The target is a TNase-like domain-containing protein, or possibly one domain of it.

Target sequence: MKLAIASLILASTSALADYRVIGITDGDTLTLIDEANQQTKVRISAIDAPERAQPYGQYAKQALSDVCYGKNATIRYVDTDRYGRTVADVSCDGIDAGQHMVSKGMAWVYDKYSSGYEYLYPMQEQAKAATFGLWGDWQNKPVPPSEWRKSK

Starting binder: QPPLTPAERADHEDGIKKHEGQLKKYGLDPAMIEEFRRAAEANPNNSIKVNMAYERLVAERLARNQ

A model of the two together, with the target as the first chain:
Amino acid sequence: MKLAIASLILASTSALADYRVIGITDGDTLTLIDEANQQTKVRISAIDAPERAQPYGQYAKQALSDVCYGKNATIRYVDTDRYGRTVADVSCDGIDAGQHMVSKGMAWVYDKYSSGYEYLYPMQEQAKAATFGLWGDWQNKPVPPSEWRKSK
Amino acid sequence: QPPLTPAERADHEDGIKKHEGQLKKYGLDPAMIEEFRRAAEANPNNSIKVNMAYERLVAERLARNQ
């Protein structure tokens, strides 16, 4: 007679948790790994985080890391860009990463790609009103990353 | 480290005042707001550091959400 702890292999969980987050590149880009050890670099949909050399770039990276690094992730595929990068919504342990980054003032809503993401604009306005993240700074006025990239 | 120009000093003071107003709205006690001001005055050329300290104070206040 032994404890046959029936492992709860009810496979009830096989539908989710497709990935783990193994890398954070910046505030809108992370690296996922699947069960087959295939790595995928994912660009989070509809947001634009400060570039790594831009003011708040390292804080944006840290904010994404805090919510996602080492966590289980799921994605909703949106597009593959012309360079082959996956563009997706990313959820880390149930937290929407794009929404998190906007709500914390660590990323802009990316106007060019905001169709279907209009719910992010009120969150961006709330972050501005609360002076969160990049919106609270006065010596480093907010410069959209698309404009920052042009000055380089 | 060169001292702030008058315009830069005014900008720093305006940033401090705006954040103090937000800390009051979140219900931080006056002693903590004074500590924030002292830290901000000690960092006249680093508004990022001051702003991130502000965010920590707000997050801690909200977490205590009694």

All structures here are computed models of target and binder together, so every binding outcome is a prediction, not a measurement.

Problem. In the binder's third helix, Ser47 hydrogen-bonds to target Asp137, Gln139 and Asn140, and Val50 rests on target Trp138. What follows from Ser47 to Lys with Val50 to Ile?

Solution. The mutant is expected to be a far weaker binder, and it has no reliable modelled pose. Lysine probably cannot fit serine's close polar niche, though the isoleucine may share the blame. The starting binder remains the parent sequence, the best so far, on which each mutant is built.

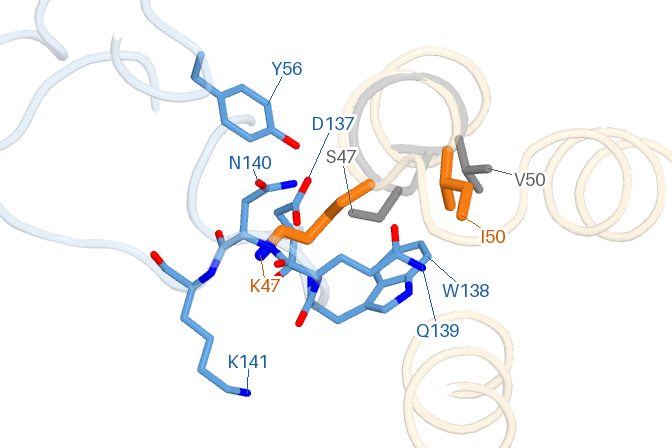
Ser47 to Lys and Val50 to Ile, laid onto the parent's pose near target Asp137 to Asn140, with old side chains gray, new ones orange and target residues blue. These views use one predicted model apiece and draw its polar contacts as dashes; the text follows the consensus of the predictions, so the two can differ.

Problem. Binder Met52 packs against target Tyr56, Tyr59 and Met106, while binder Glu55 touches target Phe132 and hydrogen-bonds to the Gly133 backbone. How does Met52 to Leu with Glu55 to Ile fare?

Solution. The modelled interface deteriorates sharply, so the parent stays. Leu52 reaches only Tyr59, and Ile55 keeps Phe132 but loses the hydrogen bond. Backbone bonds to target Gln139 also disappear. Shorter reach and lost polarity could both contribute.

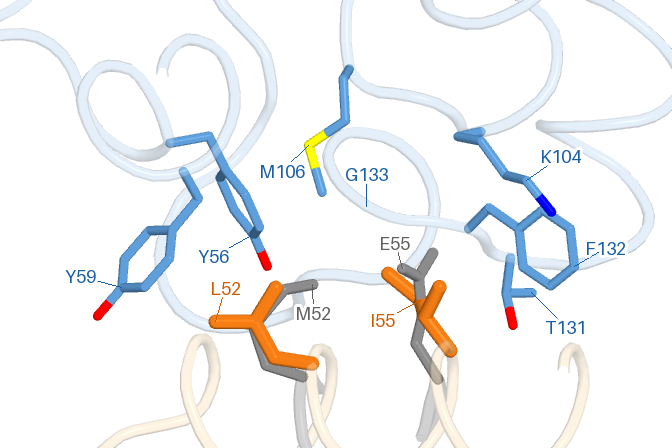
Met52 to Leu and Glu55 to Ile, with target Tyr56, Tyr59, Met106, Phe132 and Gly133.

Problem. What does Met52 to Gln do on its own to that packing against target Tyr56, Tyr59 and Met106?

Solution. It is expected to hurt and is dropped. Gln52 touches only Tyr59, and nearby binder Ile48 loses its contacts with target Asp137 and Asn140. A polar amide seems a poor substitute for methionine on this hydrophobic patch.

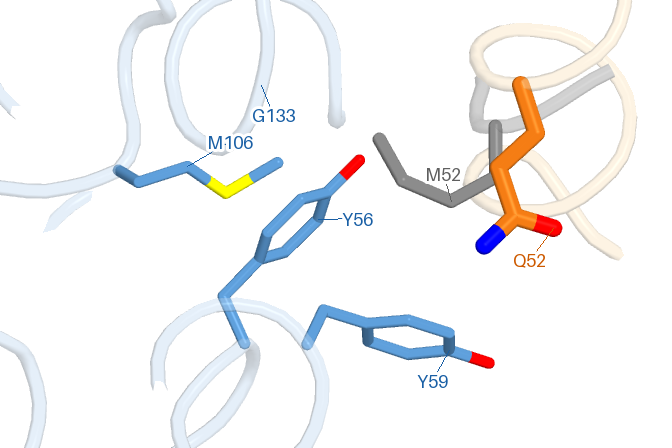
Met52 to Gln, with target Tyr56, Tyr59 and Met106.

Problem. Binder Ile48, also in the third helix, lies against target Tyr56, Tyr59 and Asn140. What is the effect of Ile48 to Tyr?

Solution. The substitution is predicted to be strongly deleterious and is discarded. No dependable placement emerges, perhaps because a rigid ring is too bulky beside the target's tyrosines.

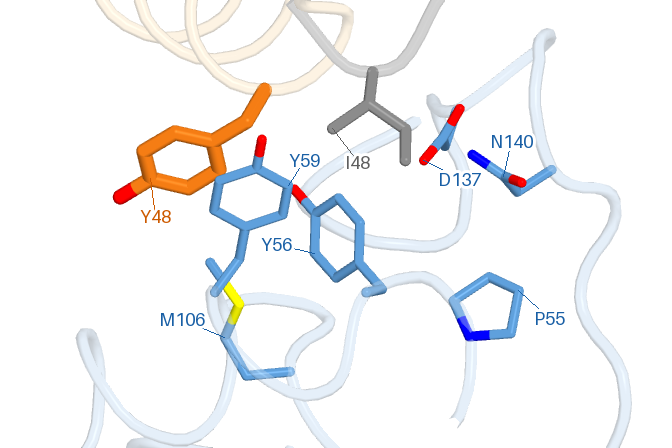
Ile48 to Tyr, with target Tyr56, Tyr59 and Asn140.

Problem. Gly15, in the binder's first helix, grazes target Trp138, and Met52 covers the target's hydrophobic patch. What about Gly15 to Asp with Met52 to Asp?

Solution. A much weaker binder is expected, with an uncertain pose, and neither substitution is kept. Burying a charge at position 52 is probably costly, as the glutamine result suggests, but Asp15 is not tested separately.

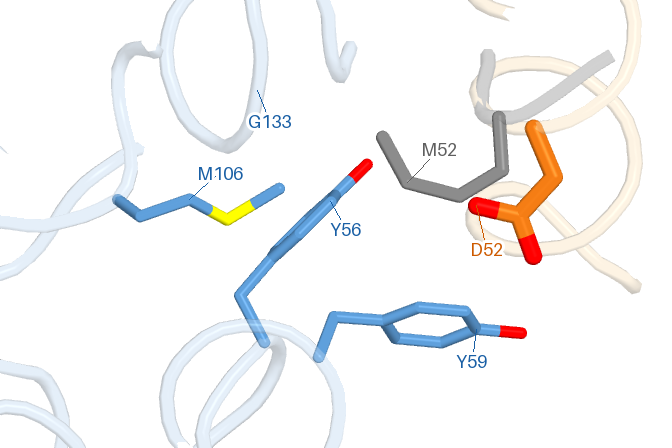
Met52 to Asp, laid onto the parent's pose beside target Tyr56, Tyr59 and Met106.

Problem. In the first helix, binder His19 packs on target Gly136 and Trp138, and binder Tyr26 brushes target Ala130 and Phe132. How do His19 to Asn and Tyr26 to Asn perform together?

Solution. They are expected to hurt badly, so the parent stands. The binder finds no convincing position. Replacing both rings with small amides may strip away packing surface, though their shares cannot be separated.

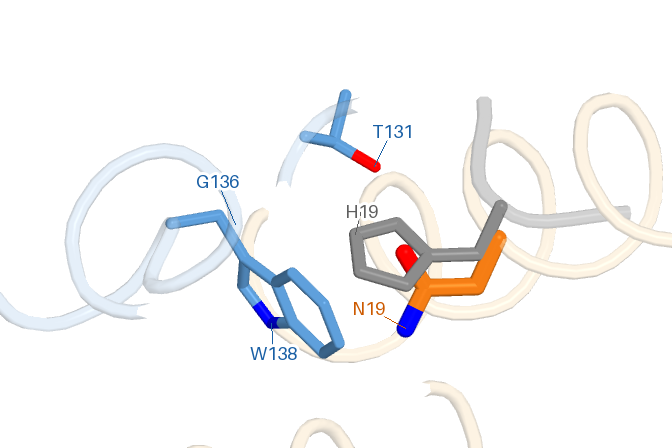
His19 to Asn, with target Thr131, Gly136 and Trp138.

Problem. Asn51, in the binder's third helix, hydrogen-bonds to target Tyr56 and the Gly133 backbone, and touches Gly136. What comes of Asn51 to Thr?

Solution. The substitution is predicted to be neutral and is not adopted. Thr51 keeps the Tyr56 bond, loses the one to Gly133, and packs on Gly136, Asp137 and Trp138. The added packing may offset the lost bond.

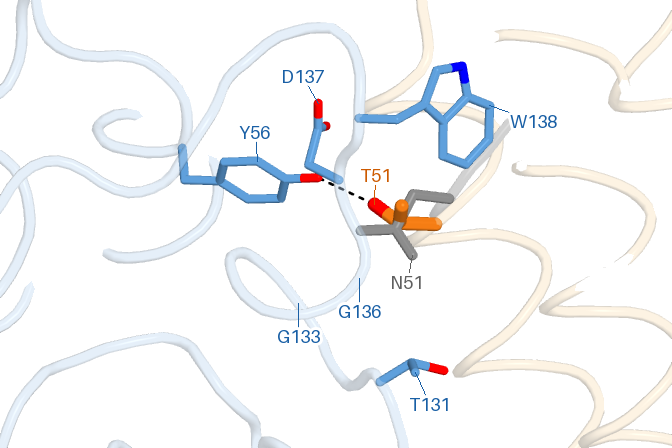
Asn51 to Thr, with target Tyr56, Gly133 and Gly136 to Trp138.

Problem. At the same site, between target Tyr56, Gly133 and Gly136, what does Asn51 to Lys do?

Solution. The modelled interface deteriorates severely, leaving no trustworthy pose, and the mutant is set aside. The space against the target's loop is probably too tight for a long, charged side chain.

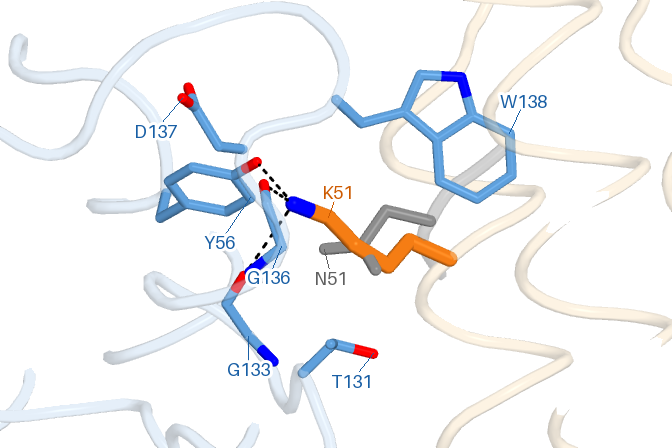
Asn51 to Lys, with target Tyr56, Gly133 and Gly136.

Problem. Binder Ser47 bonds to the target loop from Asp137 to Asn140, and binder Val58, further along the helix, packs on target Phe132. What results from Ser47 to Thr with Val58 to Ala?

Solution. The pair is predicted to be highly deleterious and is dropped. The pose is unresolved. Threonine's extra methyl may crowd the loop, alanine may leave Phe132 less covered, or both.

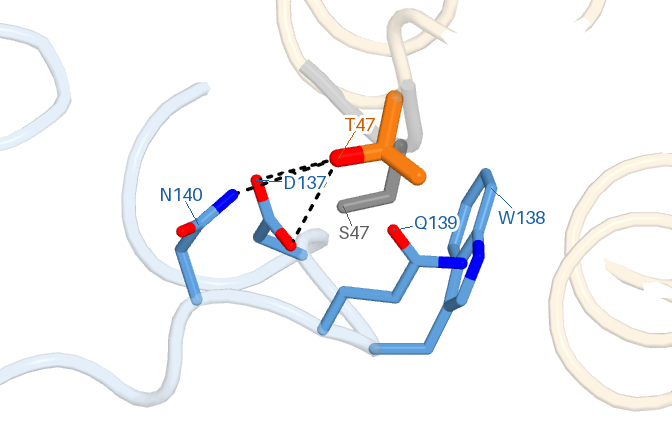
Ser47 to Thr, with target Asp137 to Asn140.

Problem. Binder Tyr26 only skims target Ala130 and Phe132, while binder Asn51 bonds to target Tyr56 and Gly133. How does Tyr26 to Phe with Asn51 to Val fare?

Solution. The modelled interface improves, and this mutant becomes the parent sequence. Phe26 packs properly on Ala130 and Phe132. Val51 gives up the hydrogen bonds and nestles against Tyr56, Gly133, Gly136 and Asp137. Better nonpolar fit is a plausible reason, but neither substitution can be credited alone.

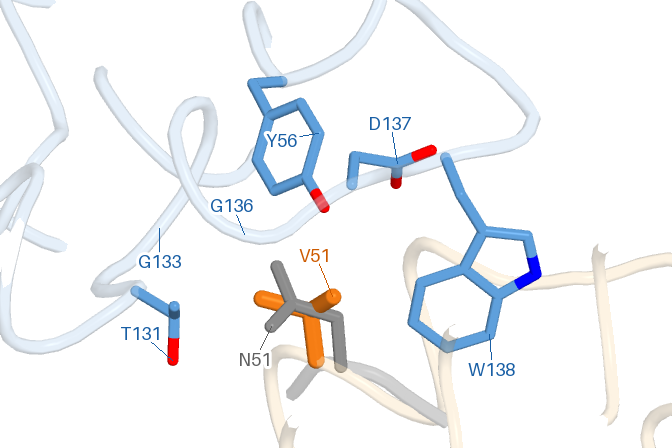
Asn51 to Val, with target Tyr56, Gly133, Gly136 and Asp137.

Problem. In the new parent, Ser47 retains its bonds to the target loop, and Ile48 touches target Pro55, Tyr56, Tyr59 and Asn140. What follows from Ser47 to Phe with Ile48 to Thr?

Solution. The mutant is expected to bind far more weakly and is not kept. Its placement is unreliable. Phenylalanine lacks serine's hydroxyl and probably overfills the site, while threonine offers less hydrophobic surface than isoleucine.

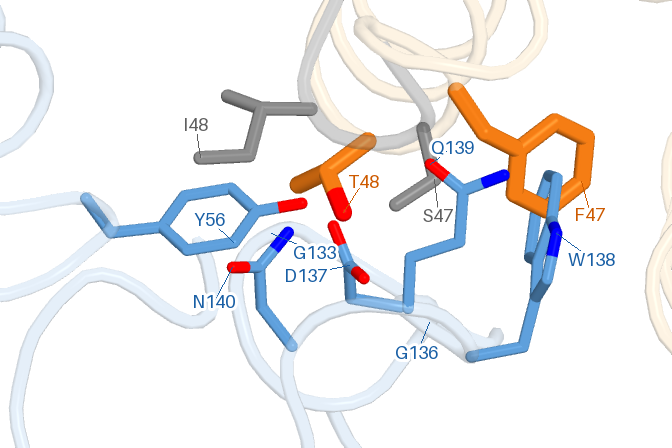
Ser47 to Phe and Ile48 to Thr, laid onto the parent's pose near target Tyr56 and Asp137 to Asn140.

Problem. Binder Ile48 sits against target Pro55, Tyr56, Tyr59 and Asn140. Binder Tyr54 hydrogen-bonds to target Thr131 and the Ala130 backbone, and packs on Phe132. What about Ile48 to Trp with Tyr54 to Phe?

Solution. This combination is expected to hurt greatly, and the parent is retained. Trp48 touches only the tyrosines, and Phe54 keeps Phe132 but loses its hydrogen bonds. Binder Val51 and Met52 also lose contact with Tyr56. The large indole may push the helix away, although the missing hydroxyl could matter too.

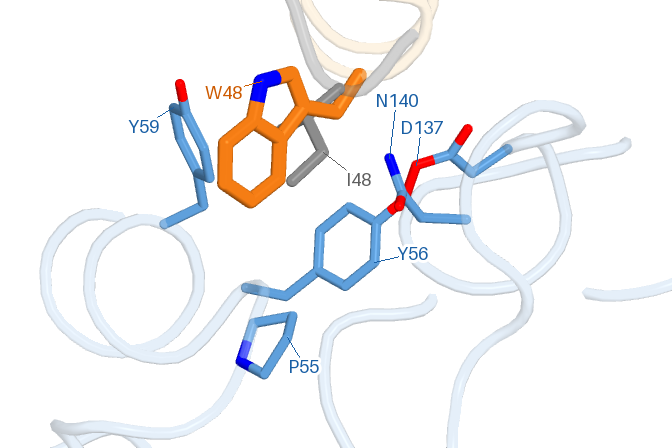
Ile48 to Trp, with target Pro55, Tyr56, Tyr59 and Asn140.

Problem. Asp11, in the binder's first helix, makes only glancing contact with target Trp138. What is the effect of Asp11 to Phe?

Solution. A much weaker binder is predicted, so the substitution is discarded. Phe11 does pack on Trp138, but binder Gln22 loses contact with target Ala130, and Ser47 loses a bond to the target Gln139 backbone. These changes do not readily explain so large a decline.

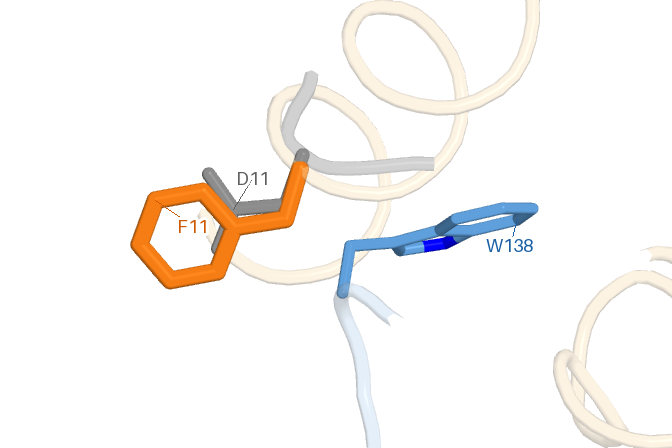
Asp11 to Phe, with target Trp138.

Problem. In the current parent, Glu55 forms a salt bridge with target Lys104, packs on Phe132 and bonds to the Gly133 backbone. What does Glu55 to Gln do?

Solution. It is predicted to be beneficial and is carried into the parent sequence. Gln55 keeps the Phe132 and Gly133 contacts and trades the salt bridge for a hydrogen bond to the Lys104 backbone. Binder Val51 gains contact with target Trp138, while some peripheral contacts lapse. A neutral amide, which both donates and accepts hydrogen bonds, probably suits these backbone groups better than a carboxylate.

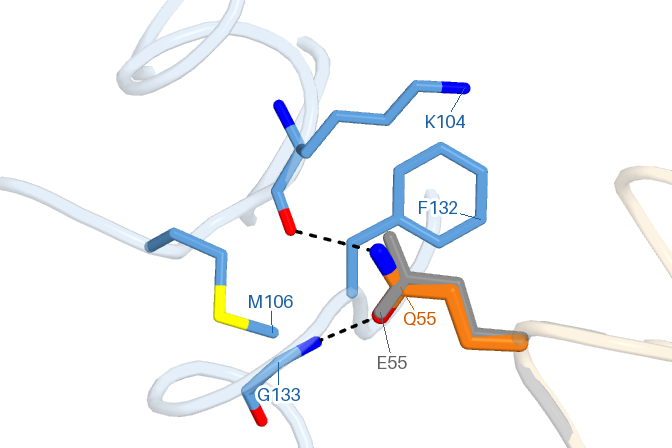
Glu55 to Gln, with target Lys104, Phe132 and Gly133.

Problem. Binder Ile48 still packs on target Pro55, Tyr56, Tyr59 and Asn140. How does Ile48 to Met fare?

Solution. The modelled interface is about as good as before, and the parent stays. Met48 keeps all of these contacts except Asn140, along with its backbone bond to target Asp137. A flexible hydrophobic chain apparently fits where aromatic rings may not.

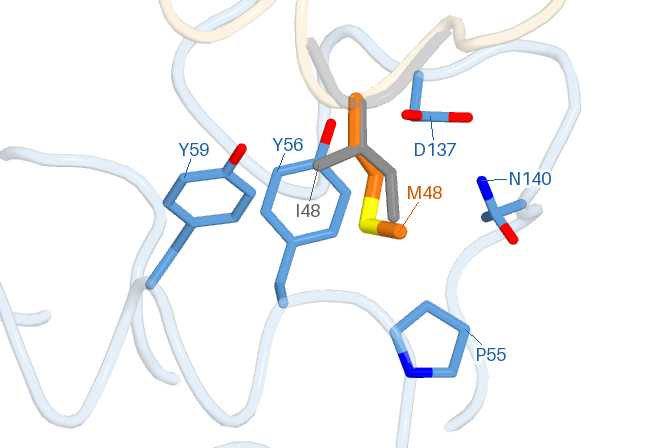
Ile48 to Met, with target Pro55, Tyr56, Tyr59, Asp137 and Asn140.

Problem. Glu13, in the binder's first helix, has no lasting contact with the target. What happens when Glu13 to Arg accompanies Ile48 to Met at the target's tyrosine patch?

Solution. The pair is predicted to be neutral and is not taken up. Met48 packs as it does alone, and binder Ile16 gains contact with target Trp138. Arg13 also stays clear of the target, which probably explains why reversing the charge matters little.

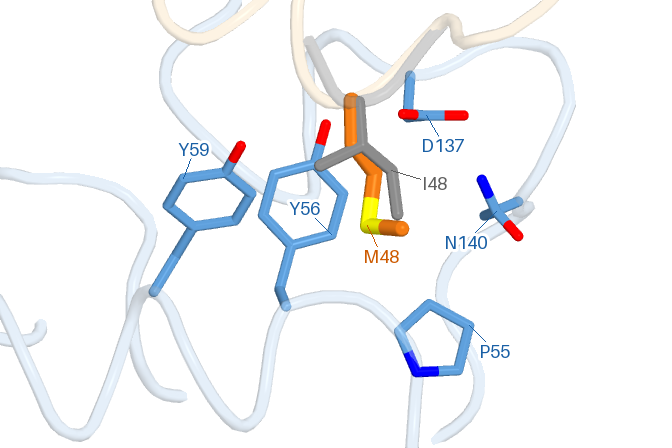
Ile48 to Met, with target Pro55, Tyr56 and Tyr59.

Problem. With binder Asp11 just brushing target Trp138, what comes of Asp11 to Gln?

Solution. The substitution is expected neither to help nor to hurt, so the parent is unchanged. Gln11 packs on Trp138 and hydrogen-bonds to its backbone. As with phenylalanine, added contact here brings no predicted gain.

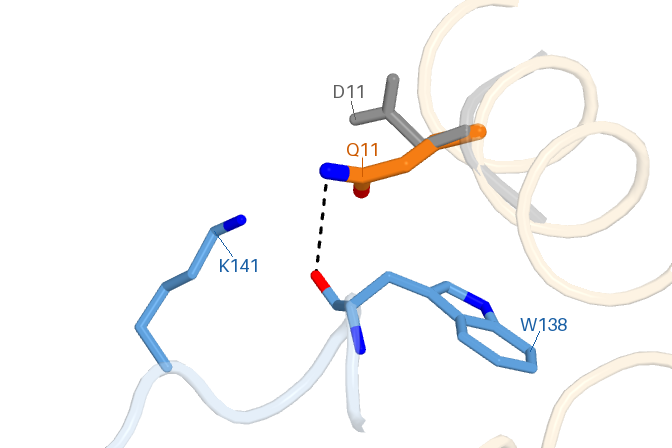
Asp11 to Gln, with target Trp138 and Lys141.

The best design carries Tyr26 to Phe, Asn51 to Val and Glu55 to Gln. It is expected to be a much stronger binder than the start, and its interface is modelled with confidence.

Final binder: QPPLTPAERADHEDGIKKHEGQLKKFGLDPAMIEEFRRAAEANPNNSIKVVMAYQRLVAERLARNQ

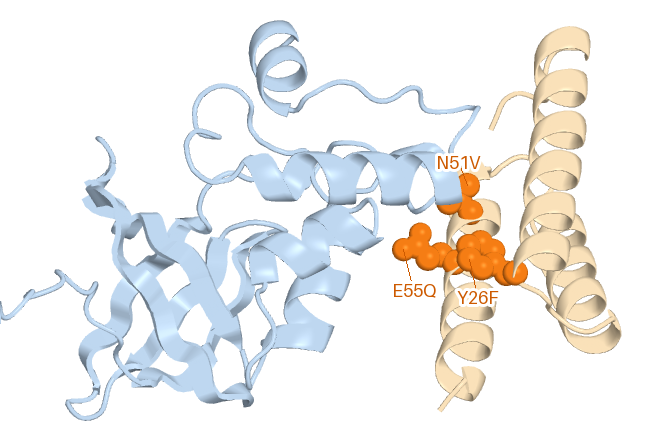
The whole final complex, with the target pale blue, the binder pale orange and the side chains that differ from the start as orange spheres.

The predictions favor a binder whose third helix carries the interface, supported by the first. Serine at binder position 47 bonds to the target loop from Asp137 to Asn140; every mutant replacing it fares badly, though each has another substitution too. Against target Tyr56 and Tyr59, the models favor isoleucine or methionine at 48, and methionine at 52, which also reaches target Met106. Position 51 suits a compact side chain, with valine favored in combination with Phe26. Position 55 favors glutamine, which bonds to the target backbone at Lys104 and Gly133.

Around these, binder Phe26, Tyr54 and Val58 cover target Phe132, Tyr54 bonds to target Ala130 and Thr131, and binder His12, His19 and Val50 pack on target Trp138. The predictions argue against aromatic bulk at 48, lysine at 51, polar side chains at 52 and phenylalanine at 11.